Designing a nanobody against a Haloferax luciferase domain-containing protein

The binder, a nanobody, covers a patch of strands and adjoining loops on a luciferase domain-containing protein from Haloferax, where aromatic and aliphatic side chains lie among histidines and charged groups. All structures and binding outcomes here are computational estimates, and none has been measured.

Target sequence, possibly a single domain: MTAAIDRIVSRVLRWPGVETEPHRFGGTEFVVAGKEIGHVHDTGLVDLAITKRARDIIITDGLADAHHILPNSAWVSYRVRGERDITGAMRLLRLAYLWRLSALRRRGLDLDPTFDADRELRRLDLPAELDTLVRDTFGDALNRQAYA

Starting binder: QVQLQESGGGLVAAGGSLRLSCAASGNTSGIDITGWYRQAPGKERELVASIDIGDGTHYADSVKGRFTISRDNAKNTVYLAMASLKPEDTAVYYCAAQSLYPSPDDEGDIKFTMYWGQGTQVTVSS

Modelled complex:
Amino acid sequence: MTAAIDRIVSRVLRWPGVETEPHRFGGTEFVVAGKEIGHVHDTGLVDLAITKRARDIIITDGLADAHHILPNSAWVSYRVRGERDITGAMRLLRLAYLWRLSALRRRGLDLDPTFDADRELRRLDLPAELDTLVRDTFGDALNRQAYA
Amino acid sequence: QVQLQESGGGLVAAGGSLRLSCAASGNTSGIDITGWYRQAPGKERELVASIDIGDGTHYADSVKGRFTISRDNAKNTVYLAMASLKPEDTAVYYCAAQSLYPSPDDEGDIKFTMYWGQGTQVTVSS
Repeated sequence: MTAAIDRIVSRVLRWPGVETEPHRFGGTEFVVAGKEIGHVHDTGLVDLAITKRARDIIITDGLADAHHILPNSAWVSYRVRGERDITGAMRLLRLAYLWRLSALRRRGLDLDPTFDADRELRRLDLPAELDTLVRDTFGDALNRQAYA
Repeated sequence: QVQLQESGGGLVAAGGSLRLSCAASGNTSGIDITGWYRQAPGKERELVASIDIGDGTHYADSVKGRFTISRDNAKNTVYLAMASLKPEDTAVYYCAAQSLYPSPDDEGDIKFTMYWGQGTQVTVSS
């Protein structure tokens, strides 16, 4: 149902540096500093990418499905059927956003200087293996002290 | 490359039915969503219906309850069943498909290509 999609879009749009663009077939692309981090179709399909290692753990933990067209990519697919699926979609989109933020900070761009990566990762409450991977990959890059 | 061929358009009386077909050929393995757009004279092209790889569907408000999109994967064909047709449904109907493929970059980028059919005319007489 489109109410759940509209809620996801409105929440993601509030994140610093997120812009929306129309996605084909009535969907919405989420763009940060010129690069898409994911998109949602009006049909309820959410596609996003992080890393291939994260994708593997996400799929094994049952948090999303492999992208059926691009199974060897970093992309995963998550089905939103209604409001009960919003939390799961938001967790995944937040991970994709944090990945994009870490890449930008490595290049000297800091979209939200008040952002506390450790607090954000605690809030996501990820399964242990994924949490360890994300902290090893993202966390230090997102910390302001890591750039010093 | 993907080629899309529409068929099933024509002239029909108001209240009638038509079924449009969109046959896909070429390198179709990357198609993740297929749908129908329409363009009436003097108007912008608008999305009518779409179907994704998981059979999720979406419809424009103006066609909900009257149009049904479906897919036959064995034939690489997407259908638009149109019922209770109105003169306002008169337009050229275009099949469109989004195809994905990975970028050579290892950052997880995906390239999108949008393919369009040539269009098929639907005319609903009053």

Numbering runs sequentially along each chain, without an antibody scheme. Residues belong to the binder unless identified as the target's. Initially, framework and CDR residues surround the target's F25, CDR2 meets its T43 and R79, and CDR3 reaches its L70 and W75. Each variant is built on and compared with the current lead, at first the starting binder.

Problem 1. How does S29D+G56Y look for predicted binding?

Solution. Unremarkable, with binding about unchanged. In CDR1, position 29 only grazes the target's I69 either way. In CDR2, Y56 rests against the target's R79 and hydrogen-bonds to its R81, while D52 loses contact with the target's L45. Gain and loss may cancel. The starting binder remains the current lead.

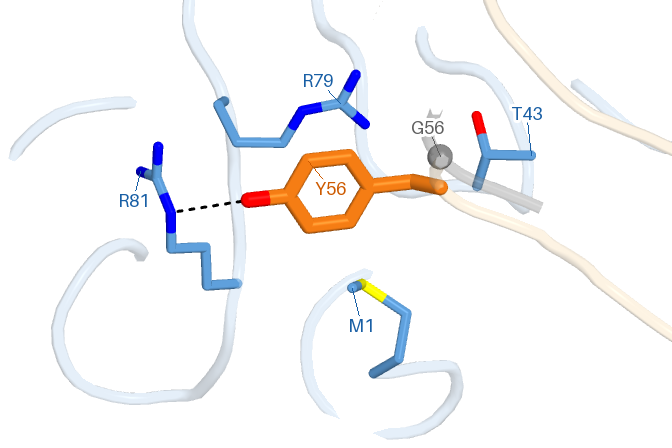
G56Y near target T43, R79 and R81, with the old side chain gray, the new one orange and target residues blue. Only one of the repeated predictions is pictured each time, with dashes for its possible hydrogen bonds; the text follows the consensus of the predictions, so the two can differ.

Problem 2. What is the predicted binding consequence of Q98E+F112Y?

Solution. Improvement. In CDR3, E98 keeps glutamine's hydrogen bond to the target's H23 and adds packing against its H23 and R24, a suitable neighbor for an acid. Y112 gives up contact with the target's H39 but hydrogen-bonds to its E36, which phenylalanine's ring cannot do. Either replacement may help, and both carry forward.

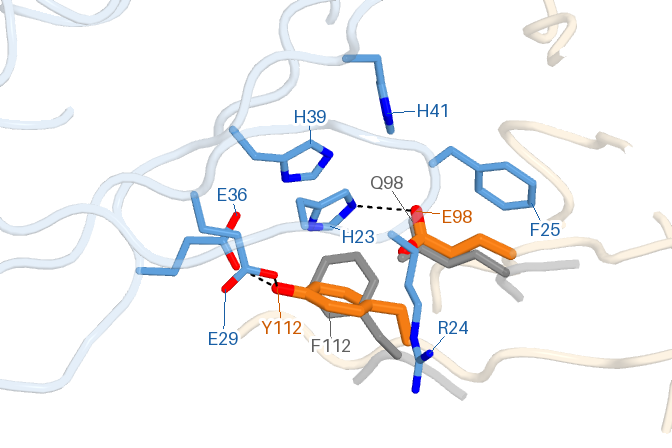
F112Y and Q98E among target H23, R24, F25 and E36.

Problem 3. What is the computed binding verdict on S29E+G30N?

Solution. Favorable: stronger binding. Like serine, E29 merely brushes the target's I69, but N30 lies against that residue, where glycine made no steady contact. This added CDR1 surface plausibly outweighs I33 losing contact with the target's H41. The variant becomes the current lead.

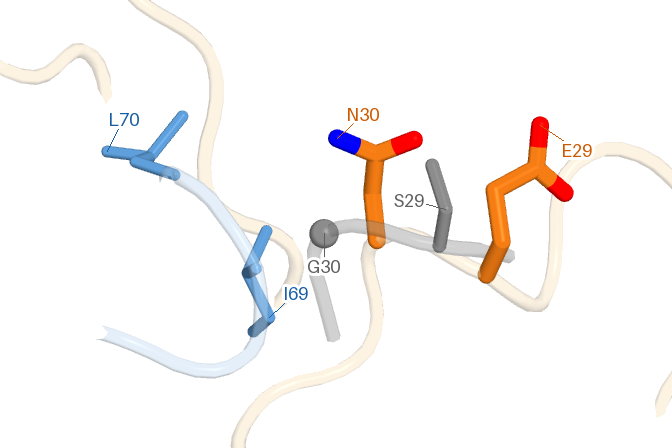
G30N and S29E beside target I69 and L70.

Problem 4. Does N30G+I110L strengthen binding in the model?

Solution. No, binding gets weaker. Restoring glycine removes most of position 30's contact with the target's I69, and E107 loses a backbone hydrogen bond to the target's K35. In CDR3, L110 meets the target's L70 and W75 just as isoleucine does, so N30G is the likelier cause. Neither replacement is kept.

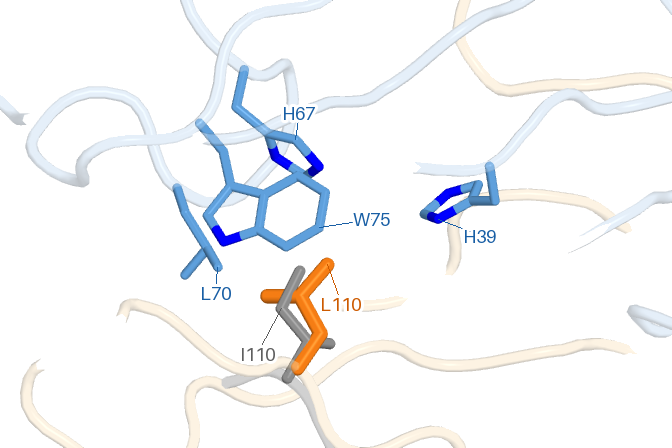
I110L near target L70 and W75.

Problem 5. Is D32Y+E107D predicted to harm binding?

Solution. Yes, it is likely harmful. In CDR1, Y32 extends its contacts from the target's I69 to its H41 and D47. In CDR3, however, the shorter D107 loses glutamate's salt bridge and backbone hydrogen bond to the target's K35. Extra aromatic packing apparently fails to compensate, and the current lead stands.

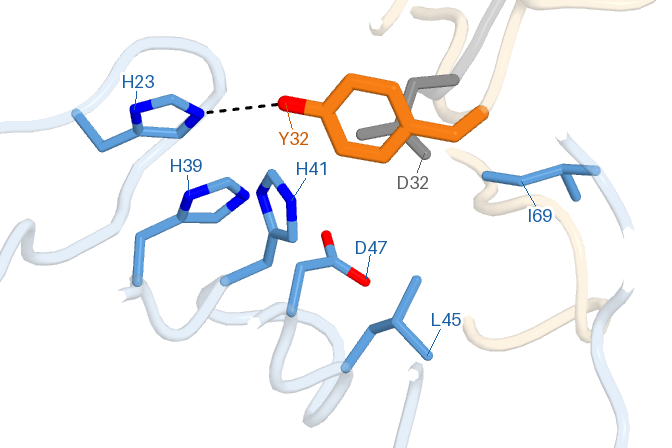
D32Y near target H41, D47 and I69.

Problem 6. Would the binder be expected to bind better or worse after I33T+D52A?

Solution. Much worse, apparently. In the current lead, I33 of CDR1 rests on the target's F25, while D52 of CDR2 hydrogen-bonds to its T43 and forms a salt bridge with its R79. Threonine offers less nonpolar surface, and alanine can form neither side-chain bond. No reliable complex emerges, so these explanations are inferences. The variant is dropped.

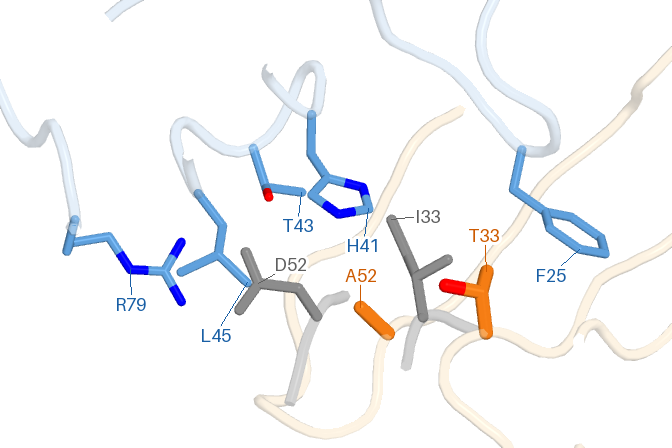
D52A and I33T with target F25, T43 and R79.

Problem 7. How does P102G+E107D look for predicted binding?

Solution. Very promising: binding improves greatly, and the binder repositions. In CDR3, G102 exchanges proline's packing on the target's L70 for a backbone hydrogen bond with its A74. D107 retains a backbone bond to the target's K35 but forms its salt bridge with the target's R107 instead. E29 and N30 now reach the target's P71. Since E107D also appears in the weaker variant 5, glycine's flexibility may enable this arrangement. Both replacements enter the current lead.

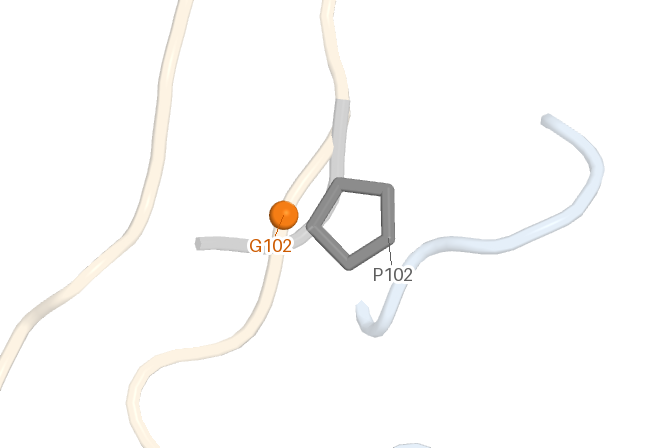
P102G, with the old binder overlaid on the new pose and no target residue near enough to draw.

Problem 8. In a word or two, what is the predicted binding consequence of G35D+L100P?

Solution. Steep decline. L100 of CDR3 nestles among the target's H39, D47, L70 and W75, and proline would shorten that reach and constrain the backbone. G35D places a charge at the end of CDR1, close to the target's nonpolar F25. Either could be disruptive, but the variant has no dependable pose to inspect and is discarded.

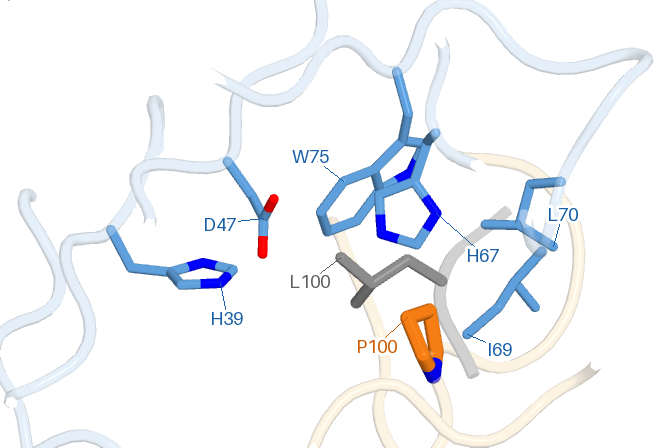
L100P with target H39, D47, L70 and W75.

Problem 9. What is the computed binding verdict on N30Y+Y112L?

Solution. Unfavorable: weaker binding. Y30 lies against the target's L70, giving up asparagine's packing and hydrogen bond at the target's P71. L112 contacts the target's W75, whereas tyrosine now rests on its R24. The new nonpolar contacts seem a poor trade, and the current lead is retained.

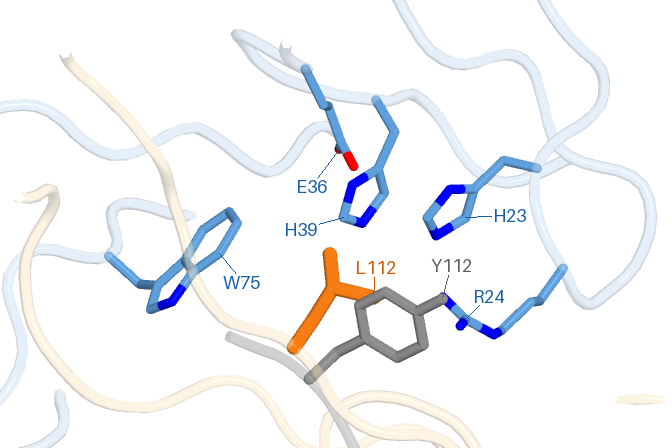
Y112L near target R24 and W75.

Problem 10. Does I53S+I110L strengthen binding in the model?

Solution. Yes, it does. In CDR2, the smaller S53 gives up isoleucine's contact with the target's H68. L110 keeps the same partners, the target's E36 and W75. Nearby, D109 gains a salt bridge with the target's K35, and K111 a backbone hydrogen bond to its W75. The benefit may therefore be indirect, through a better-seated CDR3. Both replacements carry forward.

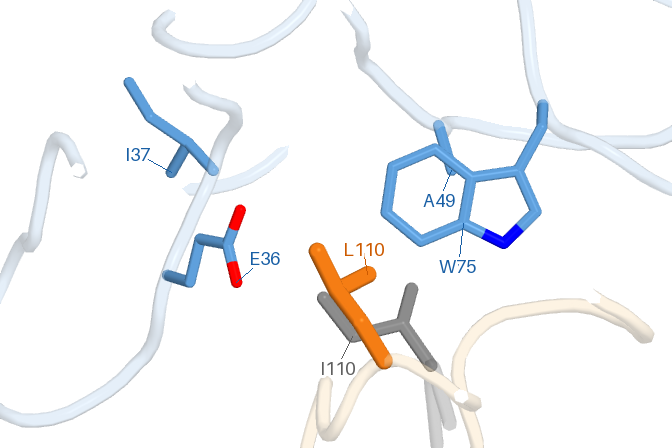
I110L with target E36, I37, A49 and W75.

Problem 11. Is T57L+D109G predicted to harm binding?

Solution. Yes, severely. Position 57 in CDR2 hardly reaches the target's T43 with either side chain. G109, however, loses aspartate's packing and salt bridge with the target's K35, which makes it the more probable cause. The current lead is unchanged.

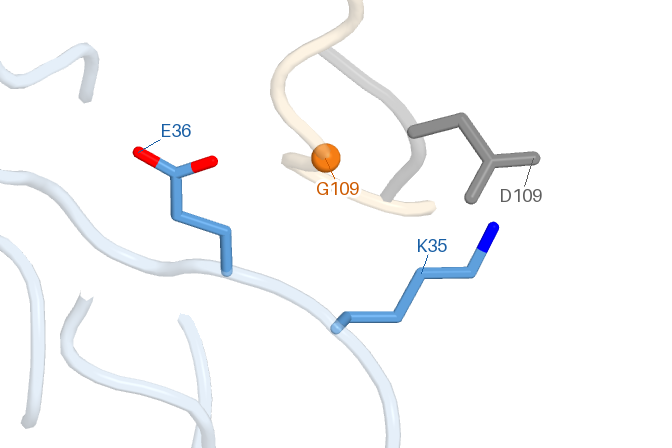
D109G beside target K35 and E36.

Problem 12. Would the binder be expected to bind better or worse after I33F+H58K?

Solution. Far worse. F33 keeps isoleucine's contacts with the target's F25 and H41 and adds its T43 and L45. In CDR2, K58 still meets the target's D42 but loses histidine's contact with its T43. The contacts do not readily explain so large a drop, though the bulky ring may crowd the site. The variant is set aside.

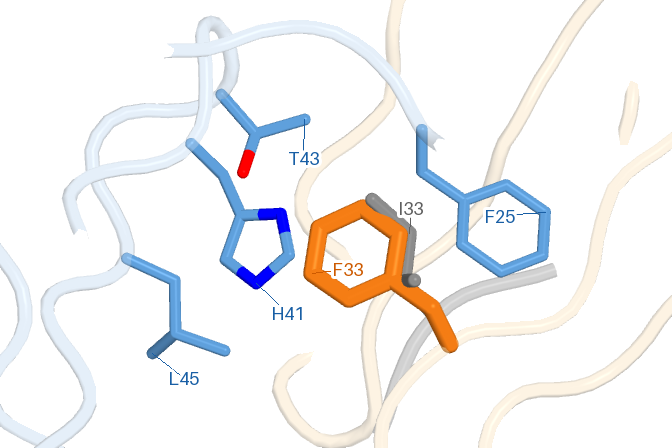
I33F among target F25, H41, T43 and L45.

Problem 13. How does L110F+Y112R look for predicted binding?

Solution. Poor; binding deteriorates. F110 keeps contact with the target's W75 but not its E36, and K111 loses its backbone bond to that tryptophan. R112 leaves the target's R24 to hydrogen-bond with its H23 and form salt bridges with its E29 and E36. These charge pairs apparently cannot offset the disturbed CDR3 fit, so the current lead stays.

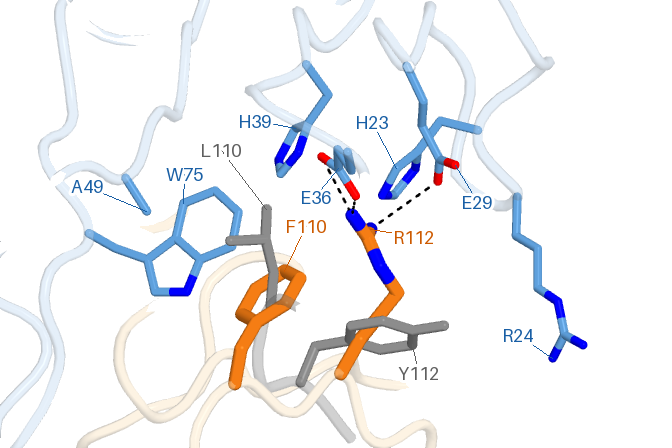
L110F and Y112R with target H23, R24, E29, E36 and W75.

Problem 14. What is the predicted binding consequence of D32G+I33T?

Solution. Decline. G32 removes a likely repulsion from the target's D47, but also aspartate's hydrogen bond to its H41. T33 still meets the target's F25 but loses its H41. The binder shifts, perhaps because CDR1 no longer holds that histidine. Neither replacement is kept.

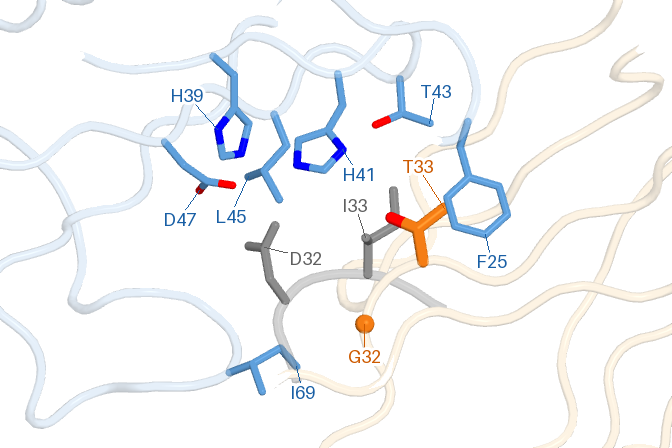
D32G and I33T near target F25, H41 and D47.

Problem 15. What is the computed binding verdict on D52Y+Y112H?

Solution. Highly unfavorable: much weaker binding, with no trustworthy pose. Y52 cannot reproduce aspartate's salt bridge with the target's R79, and H112 offers a smaller ring where tyrosine meets the target's R24. Other replacements at 112 leave a complex intact, whereas both variants lacking D52 do not, which points toward D52Y. The current lead stands.

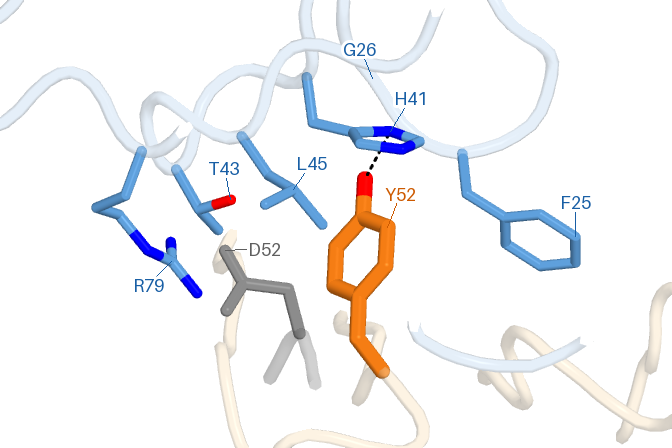
D52Y near target T43, L45 and R79.

The best design overall is variant 10, predicted to bind far better than the starting binder, with a confidently modelled interface. It carries S29E+G30N+I53S+Q98E+P102G+E107D+I110L+F112Y.

Final binder: QVQLQESGGGLVAAGGSLRLSCAASGNTENIDITGWYRQAPGKERELVASIDSGDGTHYADSVKGRFTISRDNAKNTVYLAMASLKPEDTAVYYCAAESLYGSPDDDGDLKYTMYWGQGTQVTVSS

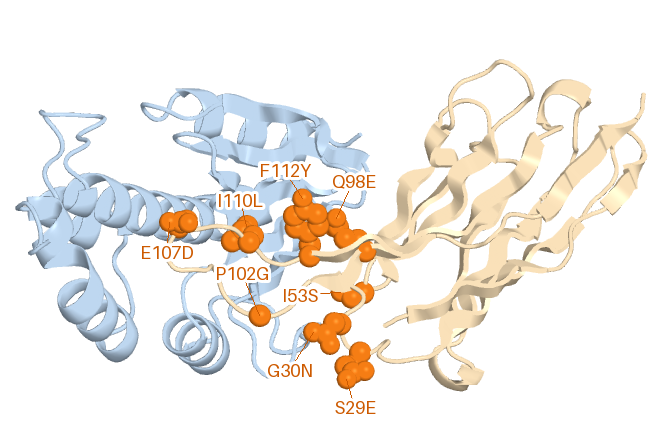
The final complex, with the target pale blue, the binder pale orange and side chains that differ from the start as orange spheres.

Because replacements come in pairs, preferences at single positions remain inferences. The predictions favor nonpolar contact around the target's F25, supplied by I33, Y37, L47, A96 and M114, and aliphatic side chains at 100 and 110 against its W75. They favor acids facing the target's basic residues: D52 to R79, E98 to R24, D107 to R107 and D109 to K35. Glycine at 102 appears to let CDR3 bond to the target's backbone, while N30 suits its P71, D32 its H41, and Y112 its R24.

The predictions argue against removing the acid at 52 or 109, against shrinking or enlarging I33, and against the pairing of aspartate at 35 with proline at 100. They also caution against adding aromatic bulk merely to gain contacts: no variant with a new ring at 30, 32, 33, 52, 56 or 110 improves computed binding.